# Tuning a nanobody against a bacterial DM2 domain-containing protein

The starting design is a 119-residue nanobody that sits across helices and loops of its target, a bacterial DM2 domain-containing protein.

Target sequence: MAKSTNALQQPMNLSPELSAVTGKSTMTRAEVVSAMWDYIKKHDLQNPENKREIMSDGLLKPVFGKDKVTMFEMNKLISPHMTKA

Starting design: QLQLQESGPGLVKPSETLSLTCTVSGGSVNSANYAWGWIRQPPGKGLEWIGHIFFGGFTTYEPSLENRVTISVDTSKNQFSLKLSSVTAADTAVYYCARTDLETDGEHRGQGTLVTVSS

Predicted structure:
Amino acid sequence: MAKSTNALQQPMNLSPELSAVTGKSTMTRAEVVSAMWDYIKKHDLQNPENKREIMSDGLLKPVFGKDKVTMFEMNKLISPHMTKA
Amino acid sequence: QLQLQESGPGLVKPSETLSLTCTVSGGSVNSANYAWGWIRQPPGKGLEWIGHIFFGGFTTYEPSLENRVTISVDTSKNQFSLKLSSVTAADTAVYYCARTDLETDGEHRGQGTLVTVSS
Repeated sequence: MAKSTNALQQPMNLSPELSAVTGKSTMTRAEVVSAMWDYIKKHDLQNPENKREIMSDGLLKPVFGKDKVTMFEMNKLISPHMTKA
Repeated sequence: QLQLQESGPGLVKPSETLSLTCTVSGGSVNSANYAWGWIRQPPGKGLEWIGHIFFGGFTTYEPSLENRVTISVDTSKNQFSLKLSSVTAADTAVYYCARTDLETDGEHRGQGTLVTVSS
């Protein structure tokens, strides 16, 4: 069967660290990124003193490797936690 | 092909609100992988960052403008907007909307629109 996978819909296997944040072990990249933003909003993790910064909680710290990350760098930091399924 | 097009009045009176819209075609404004932003260039000066809006409604603004600026998204029209209140002549500039790819840092900028603040 000659069927190509759309890159935007490619399922990704998530690291244990990222899975703990998203609640799933397999997701598309678009779903992971959306879930990360949803997690940040739900847990009020934007730094009110510097709104460019996301503050890592206990689940985000193993994913980001830092206590504080900028909103511009978040997507780059989660990419190593995903591999093609 | 992604295109960003600025629209809005080219002339705004002092003390009023500058209001611009960026229409996005060839892509979706409702994407968590991008930030949507506004940049301006006053006459004879360099580019000045105004702010960005991220997925979920998170915003970041240039600190000197923060109390006068609002960036928002209308997903139904595939647009995002800038409102800058209490304008003065210092706000005269070419205004650009832009998309920043949060994975690659790639930027796609509109062609720009001149806004003049004048009585």

Numbering runs sequentially along each chain and follows no antibody scheme. In the binder's CDR2, Phe54, Phe55 and Phe58 gather around target Trp37, while His52 meets target Phe72. CDR1 touches target Val33 and Asn75. CDR3 sets Leu102 against target Phe72 and pairs Glu103 and Asp105 with target Arg29 and Lys76, respectively.

Each step edits the incumbent, the best design so far. All structures and binding effects come from computer modelling, with nothing measured.

## Step 1: T59S

Problem: True or false: T59S in CDR2 would boost the binder's predicted affinity.

Solution: False; predicted affinity falls sharply, and the start remains the incumbent. Thr59 only grazes target Gln46 and Lys51, yet the serine variant cannot be placed reliably. Such light contacts do not explain why losing a methyl group costs so much.

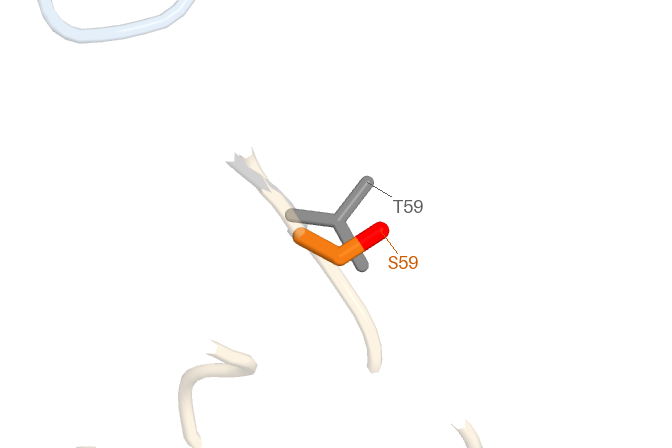
T59S overlaid on the earlier pose, old side chain gray and new orange, with no target residue (blue in other close-ups) near enough to draw. Only one of the repeated predictions is pictured each time, with dashes for its possible hydrogen bonds; the text counts only contacts that most of the models share.

## Step 2: G56E

Problem: With G56E in CDR2, would the modelled complex be more or less stable?

Solution: Far less stable, by prediction, so the edit is dropped. Gly56 hydrogen-bonds through its backbone to target Lys41, whereas the glutamate variant finds no convincing fit. Its negative charge may be repelled by nearby target Asp38.

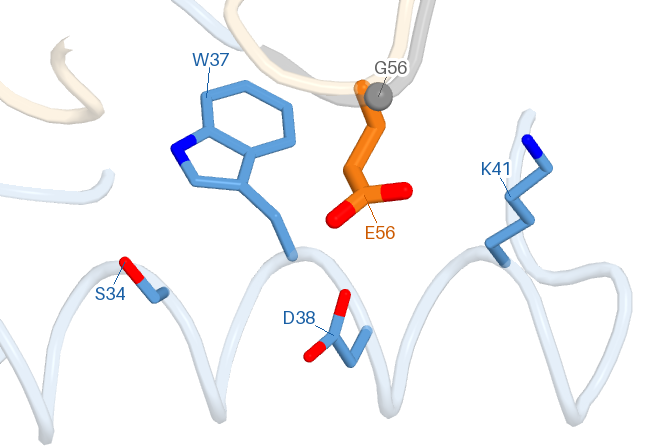
G56E overlaid on the earlier pose, with target Ser34, Trp37, Asp38 and Lys41.

## Step 3: G56K

Problem: In which direction does G56K push predicted binding?

Solution: Upward, in the prediction, and this variant becomes the incumbent. Lys56 keeps glycine's backbone hydrogen bond to target Lys41 and adds a salt bridge to target Asp38. Binder Thr60 also gains contact with target Met71. A long side chain evidently fits, so charge probably separates lysine from glutamate.

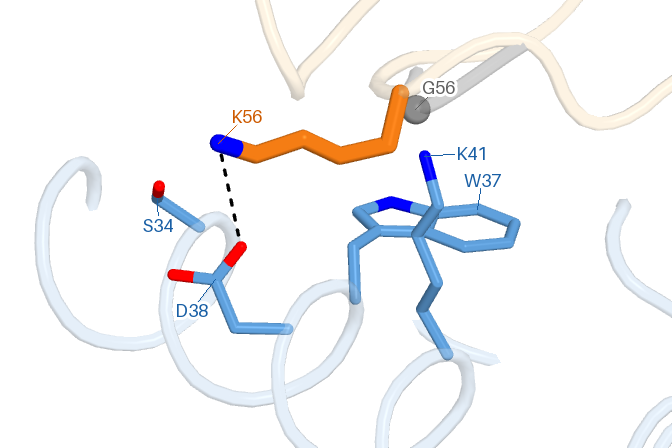
G56K with target Ser34, Trp37, Asp38 and Lys41.

## Step 4: L102Y

Problem: True or false: L102Y in CDR3 would raise predicted affinity.

Solution: False; computed affinity drops steeply, and leucine stays. Leu102 rests against target Phe72 and Asn75, but with tyrosine the binder's placement becomes uncertain. A rigid, larger ring may not fit where the branched leucine does.

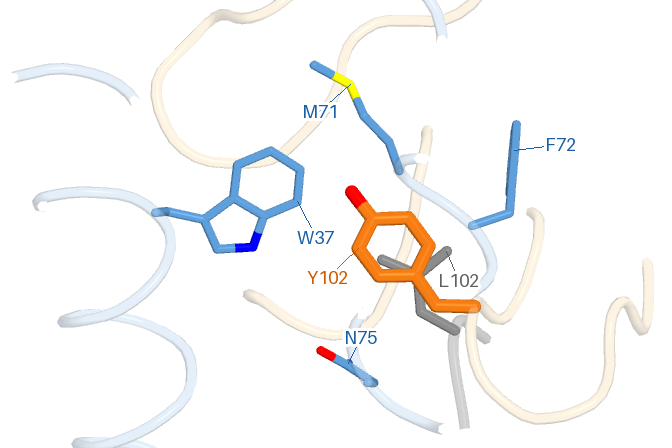
L102Y with target Trp37, Met71, Phe72 and Asn75.

## Step 5: N33F

Problem: If N33F went into CDR1, would the modelled complex be more or less stable?

Solution: More stable, by prediction, so N33F joins G56K in the incumbent. Asn33 touches target Leu8 and hydrogen-bonds to target Asn75. Phe33 gives up that bond and spreads across target Leu8, Arg29, Ala30 and Val33, while binder Glu103 gains contact with target Lys3. Covering this largely nonpolar patch probably outweighs the lost bond.

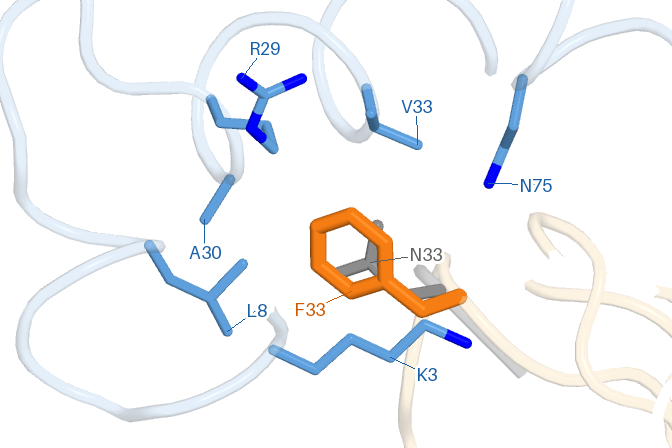
N33F with target Lys3, Leu8, Arg29, Ala30, Val33 and Asn75.

## Step 6: F54Y

Problem: Which way does F54Y in CDR2 move predicted binding?

Solution: Far downward, as computed, and the incumbent stands. Phe54 nestles against target Trp37, Met71 and Phe72; Tyr54 loses the last of these. Binder Thr60 parts from target Met71 and Phe72, although binder Trp49 reaches target Arg52 and binder Thr100 reaches target Phe72. The added hydroxyl may unsettle a close hydrophobic fit.

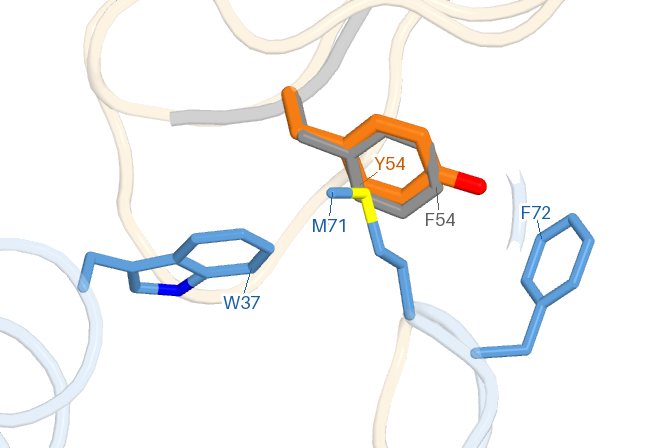
F54Y with target Trp37, Met71 and Phe72.

## Step 7: F54M

Problem: True or false: F54M would improve predicted affinity.

Solution: False; predicted affinity is much lower, so Phe54 stays. The ring's contacts with target Trp37, Met71 and Phe72 give way to a complex with no dependable arrangement. Methionine is also hydrophobic, which suggests that the flat aromatic shape matters too.

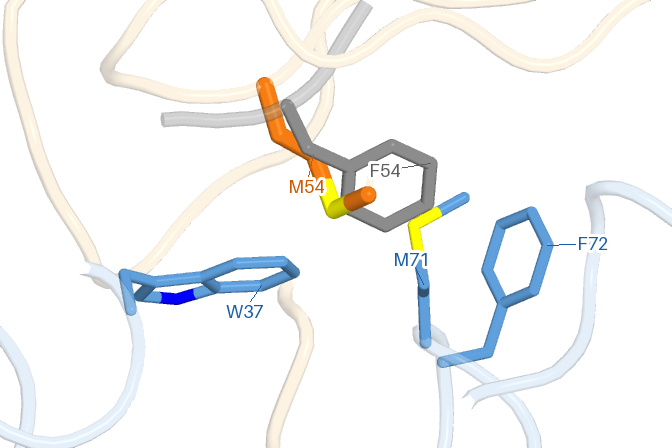
F54M overlaid on the earlier pose, with target Trp37, Met71 and Phe72.

## Step 8: T104D

Problem: Would T104D in CDR3 make the modelled complex more or less stable?

Solution: About equally stable, by prediction, and the edit is not kept. Thr104 just brushes target Lys76, while Asp104 forms a salt bridge with target Lys3. The attraction may only repay the cost of drawing these charges away from water.

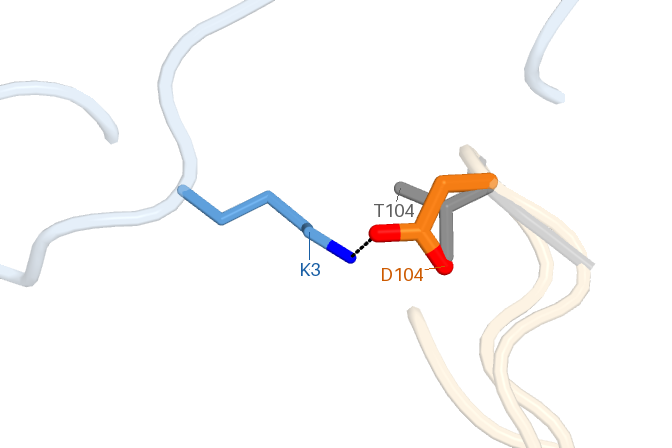
T104D with target Lys3.

## Step 9: A32V

Problem: In which direction does A32V in CDR1 push predicted binding?

Solution: Upward, as computed, so A32V enters the incumbent. Ala32 touches target Val33; Val32 extends that contact to target Ala30 and Ser34 and preserves the backbone hydrogen bond to target Asn75. Fuller coverage of the helix seems to compensate for binder Phe33 losing its packing with target Val33, and binder Glu103 with target Lys3.

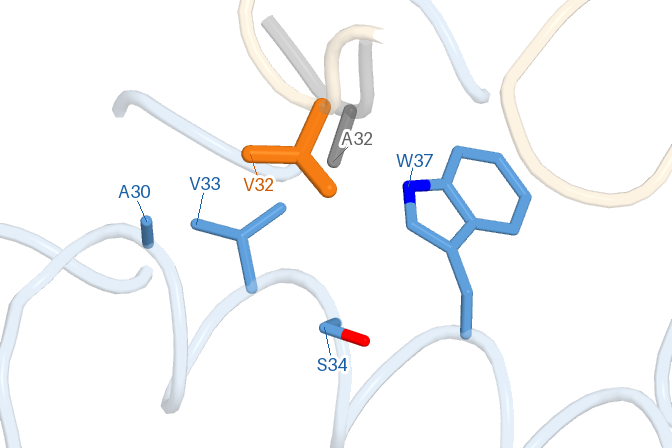
A32V with target Ala30, Val33, Ser34 and Trp37.

## Step 10: L102F

Problem: True or false: L102F in CDR3 would boost predicted affinity.

Solution: False; computed affinity falls a long way, and leucine remains. Both side chains touch target Phe72 and Asn75, while binder Thr100 replaces binder Thr60 against that phenylalanine. The contacts scarcely explain the loss, but the similar result with tyrosine points to ring bulk or shape.

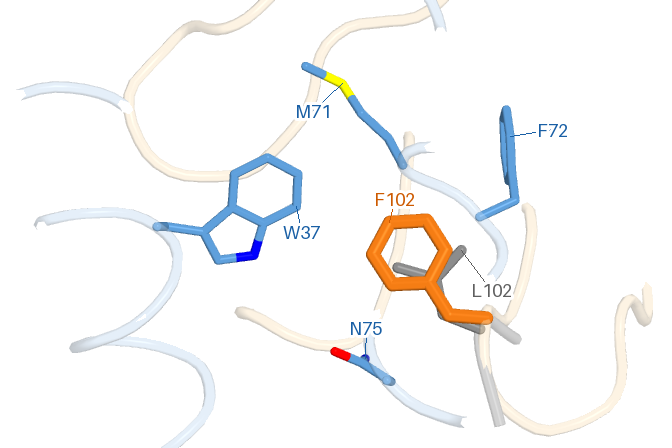
L102F with target Trp37, Met71, Phe72 and Asn75.

## Step 11: T60Q

Problem: If T60Q went into CDR2, would the modelled complex be more or less stable?

Solution: Much less stable, by prediction, so threonine stays. Thr60 lies against target Arg52, Met71 and Phe72, of which Gln60 keeps only Arg52. Binder Thr100 and Glu103 gain packing with target Phe72 and Lys3, respectively. The longer polar side chain may be hard to accommodate beside these target loops.

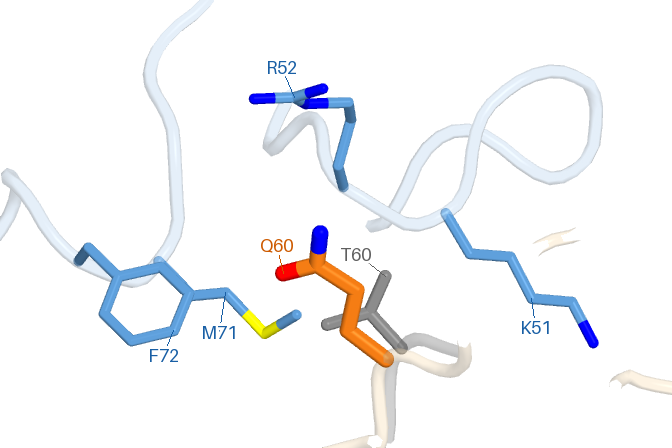
T60Q with target Lys51, Arg52, Met71 and Phe72.

## Step 12: F55H

Problem: Which way does F55H in CDR2 push predicted binding?

Solution: Nowhere; the prediction hardly moves, and the incumbent keeps Phe55. Histidine leans on target Ser34 and Trp37 just as phenylalanine does. A flat ring appears sufficient here, even a smaller and more polar one.

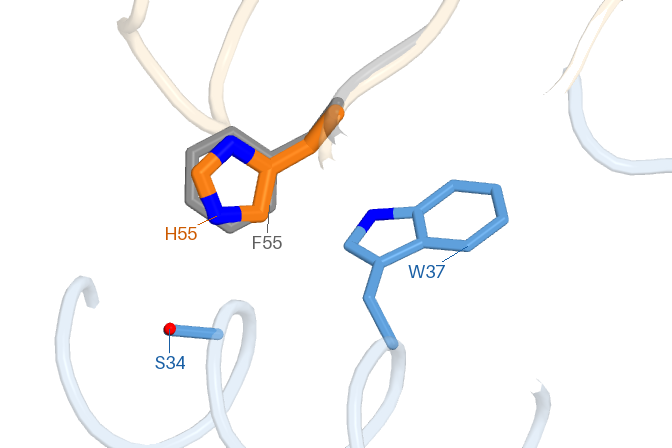
F55H with target Ser34 and Trp37.

## Step 13: F58S

Problem: True or false: F58S in CDR2 would increase predicted affinity.

Solution: False; predicted affinity plunges, and the edit is discarded. Phe58 spans target Trp37, Ile40, Lys41, Gln46 and Met71, whereas the serine variant has no trustworthy position on the target. A small polar side chain presumably leaves this broad surface uncovered.

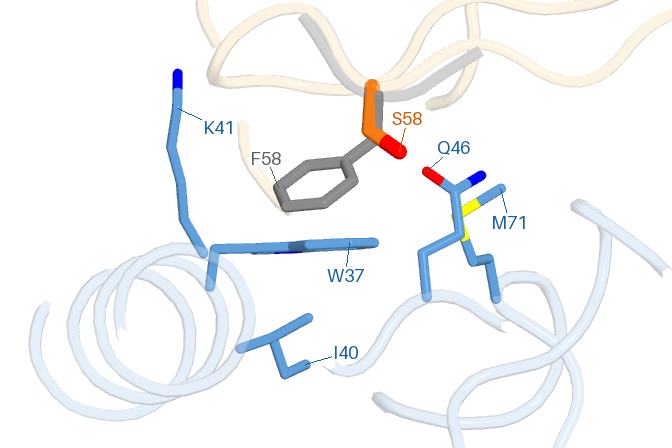
F58S overlaid on the earlier pose, with target Trp37, Ile40, Lys41, Gln46 and Met71.

## Step 14: F54Y

Problem: With Val32 now in the binder, would F54Y make the modelled complex more or less stable?

Solution: Far less stable, again by prediction, so Phe54 stays. Tyr54 retains target Trp37 and Met71 but loses target Phe72, and the surrounding contacts shift as in step 6. The CDR1 edit apparently does nothing to accommodate the hydroxyl.

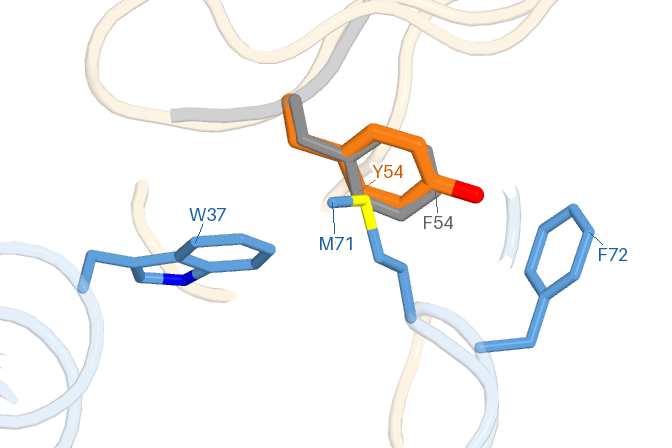
F54Y beside target Trp37, Met71 and Phe72.

## Step 15: F54M

Problem: In which direction does F54M push predicted binding when the binder carries Val32?

Solution: Steeply downward, as computed, leaving the incumbent unchanged. Without the ring against target Trp37, Met71 and Phe72, the binder again cannot be positioned with confidence. A flexible chain seems a poor substitute in either background.

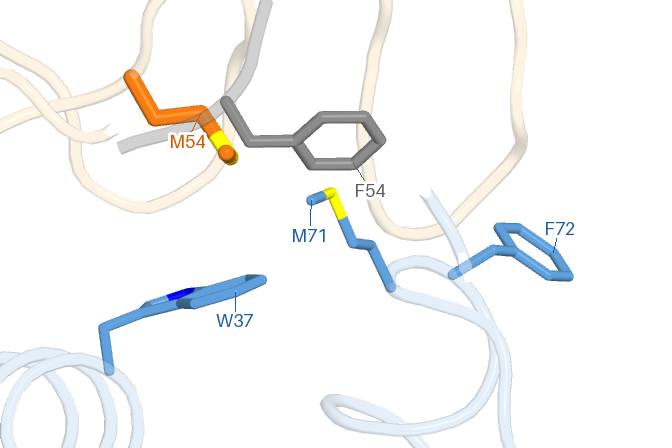
F54M beside target Trp37, Met71 and Phe72.

## Step 16: T60V

Problem: True or false: T60V in CDR2 would raise predicted affinity.

Solution: False; computed affinity stays about level, and Thr60 is retained. Val60 keeps target Arg52, adds target Lys51 and loses target Met71 and Phe72. Glutamine loses the same contacts, so their loss alone cannot explain step 11. A compact, branched shape, shared by threonine and valine, may matter more.

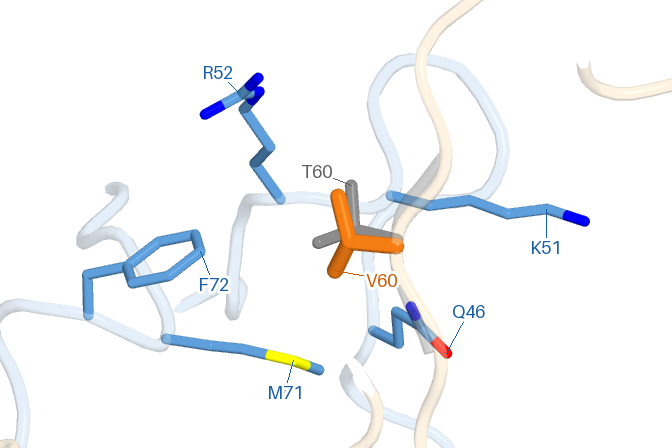
T60V with target Gln46, Lys51, Arg52, Met71 and Phe72.

## Step 17: F55L

Problem: If F55L went into CDR2, would the modelled complex be more or less stable?

Solution: Less stable, by prediction, so Phe55 remains. Leu55 still touches target Ser34 and Trp37, and binder Lys56 gains contact with both. However, binder Val32 loses target Ser34 and binder Phe33 loses target Ala30. Since histidine is tolerated, a flat ring probably suits this helix face better than leucine's branches.

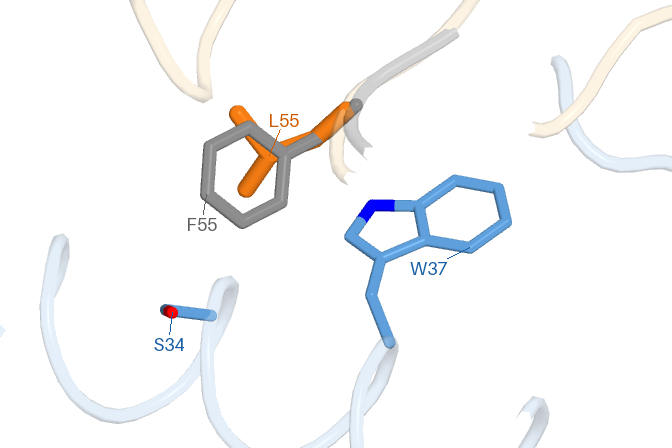
F55L with target Ser34 and Trp37.

## Step 18: Y34W

Problem: Which way does Y34W in CDR1 move predicted binding?

Solution: Neither way; the prediction stays about level, and tyrosine is kept. Tyr34 hydrogen-bonds to the backbone of target Met1, which Trp34 only skims. That bond to the chain's end probably contributes little.

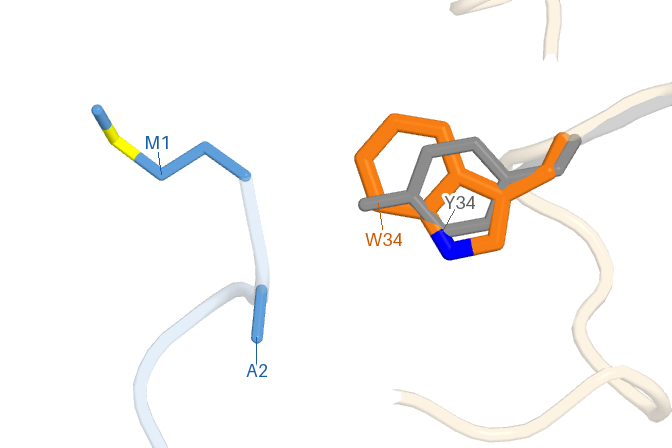
Y34W with target Met1 and Ala2.

## Step 19: E103Q

Problem: True or false: E103Q in CDR3 would boost predicted affinity.

Solution: False; predicted affinity goes down, and the incumbent holds. Glu103 forms salt bridges with target Lys3 and Arg29, which Gln103 exchanges for a hydrogen bond to target Ser79. The side chains are similar in size, so the lost charge is the likely cause.

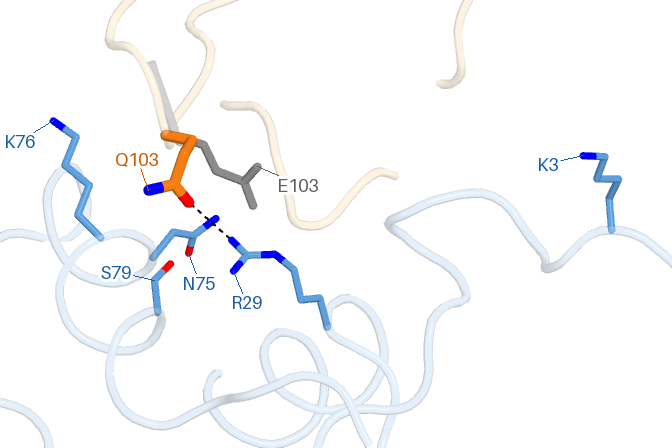
E103Q with target Lys3, Arg29, Asn75, Lys76 and Ser79.

## The resulting design

The best design overall carries A32V, N33F and G56K. Its predicted binding is far better than that of the start, and its interface is modelled with confidence.

Final design: QLQLQESGPGLVKPSETLSLTCTVSGGSVNSVFYAWGWIRQPPGKGLEWIGHIFFKGFTTYEPSLENRVTISVDTSKNQFSLKLSSVTAADTAVYYCARTDLETDGEHRGQGTLVTVSS

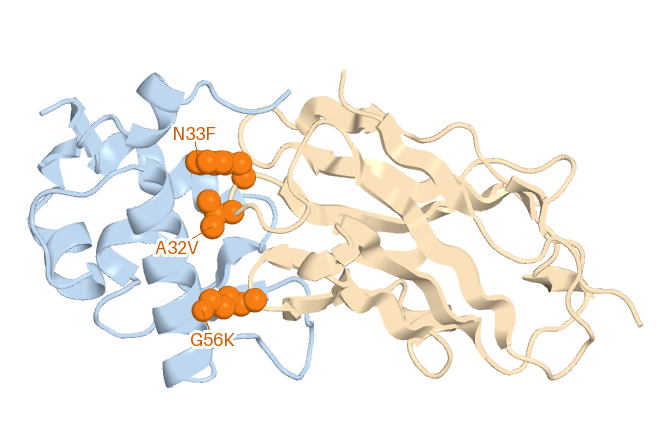
The whole final complex, target pale blue and binder pale orange, with side chains that differ from the start as orange spheres.

## What this target wants

The predictions favor an aromatic CDR2 core against target Trp37, Met71 and Phe72: phenylalanine at binder positions 54 and 58, and a flat ring, phenylalanine or histidine, at 55. Nearby, they favor leucine at binder position 102 and compact threonine or valine at 60. In CDR1, hydrophobic Val32 and Phe33 cover the target helix around Ala30.

Around this core, the predictions favor complementary charges, with binder Lys56 facing target Asp38 and binder Glu103 facing target Lys3 and Arg29. Not every polar contact matters, since adding a salt bridge at binder position 104 or losing a hydrogen bond at 34 changes little.

In the binder, the predictions argue against tyrosine or methionine at 54, leucine at 55, glutamate at 56, serine at 58 or 59, glutamine at 60 or 103, and phenylalanine or tyrosine at 102.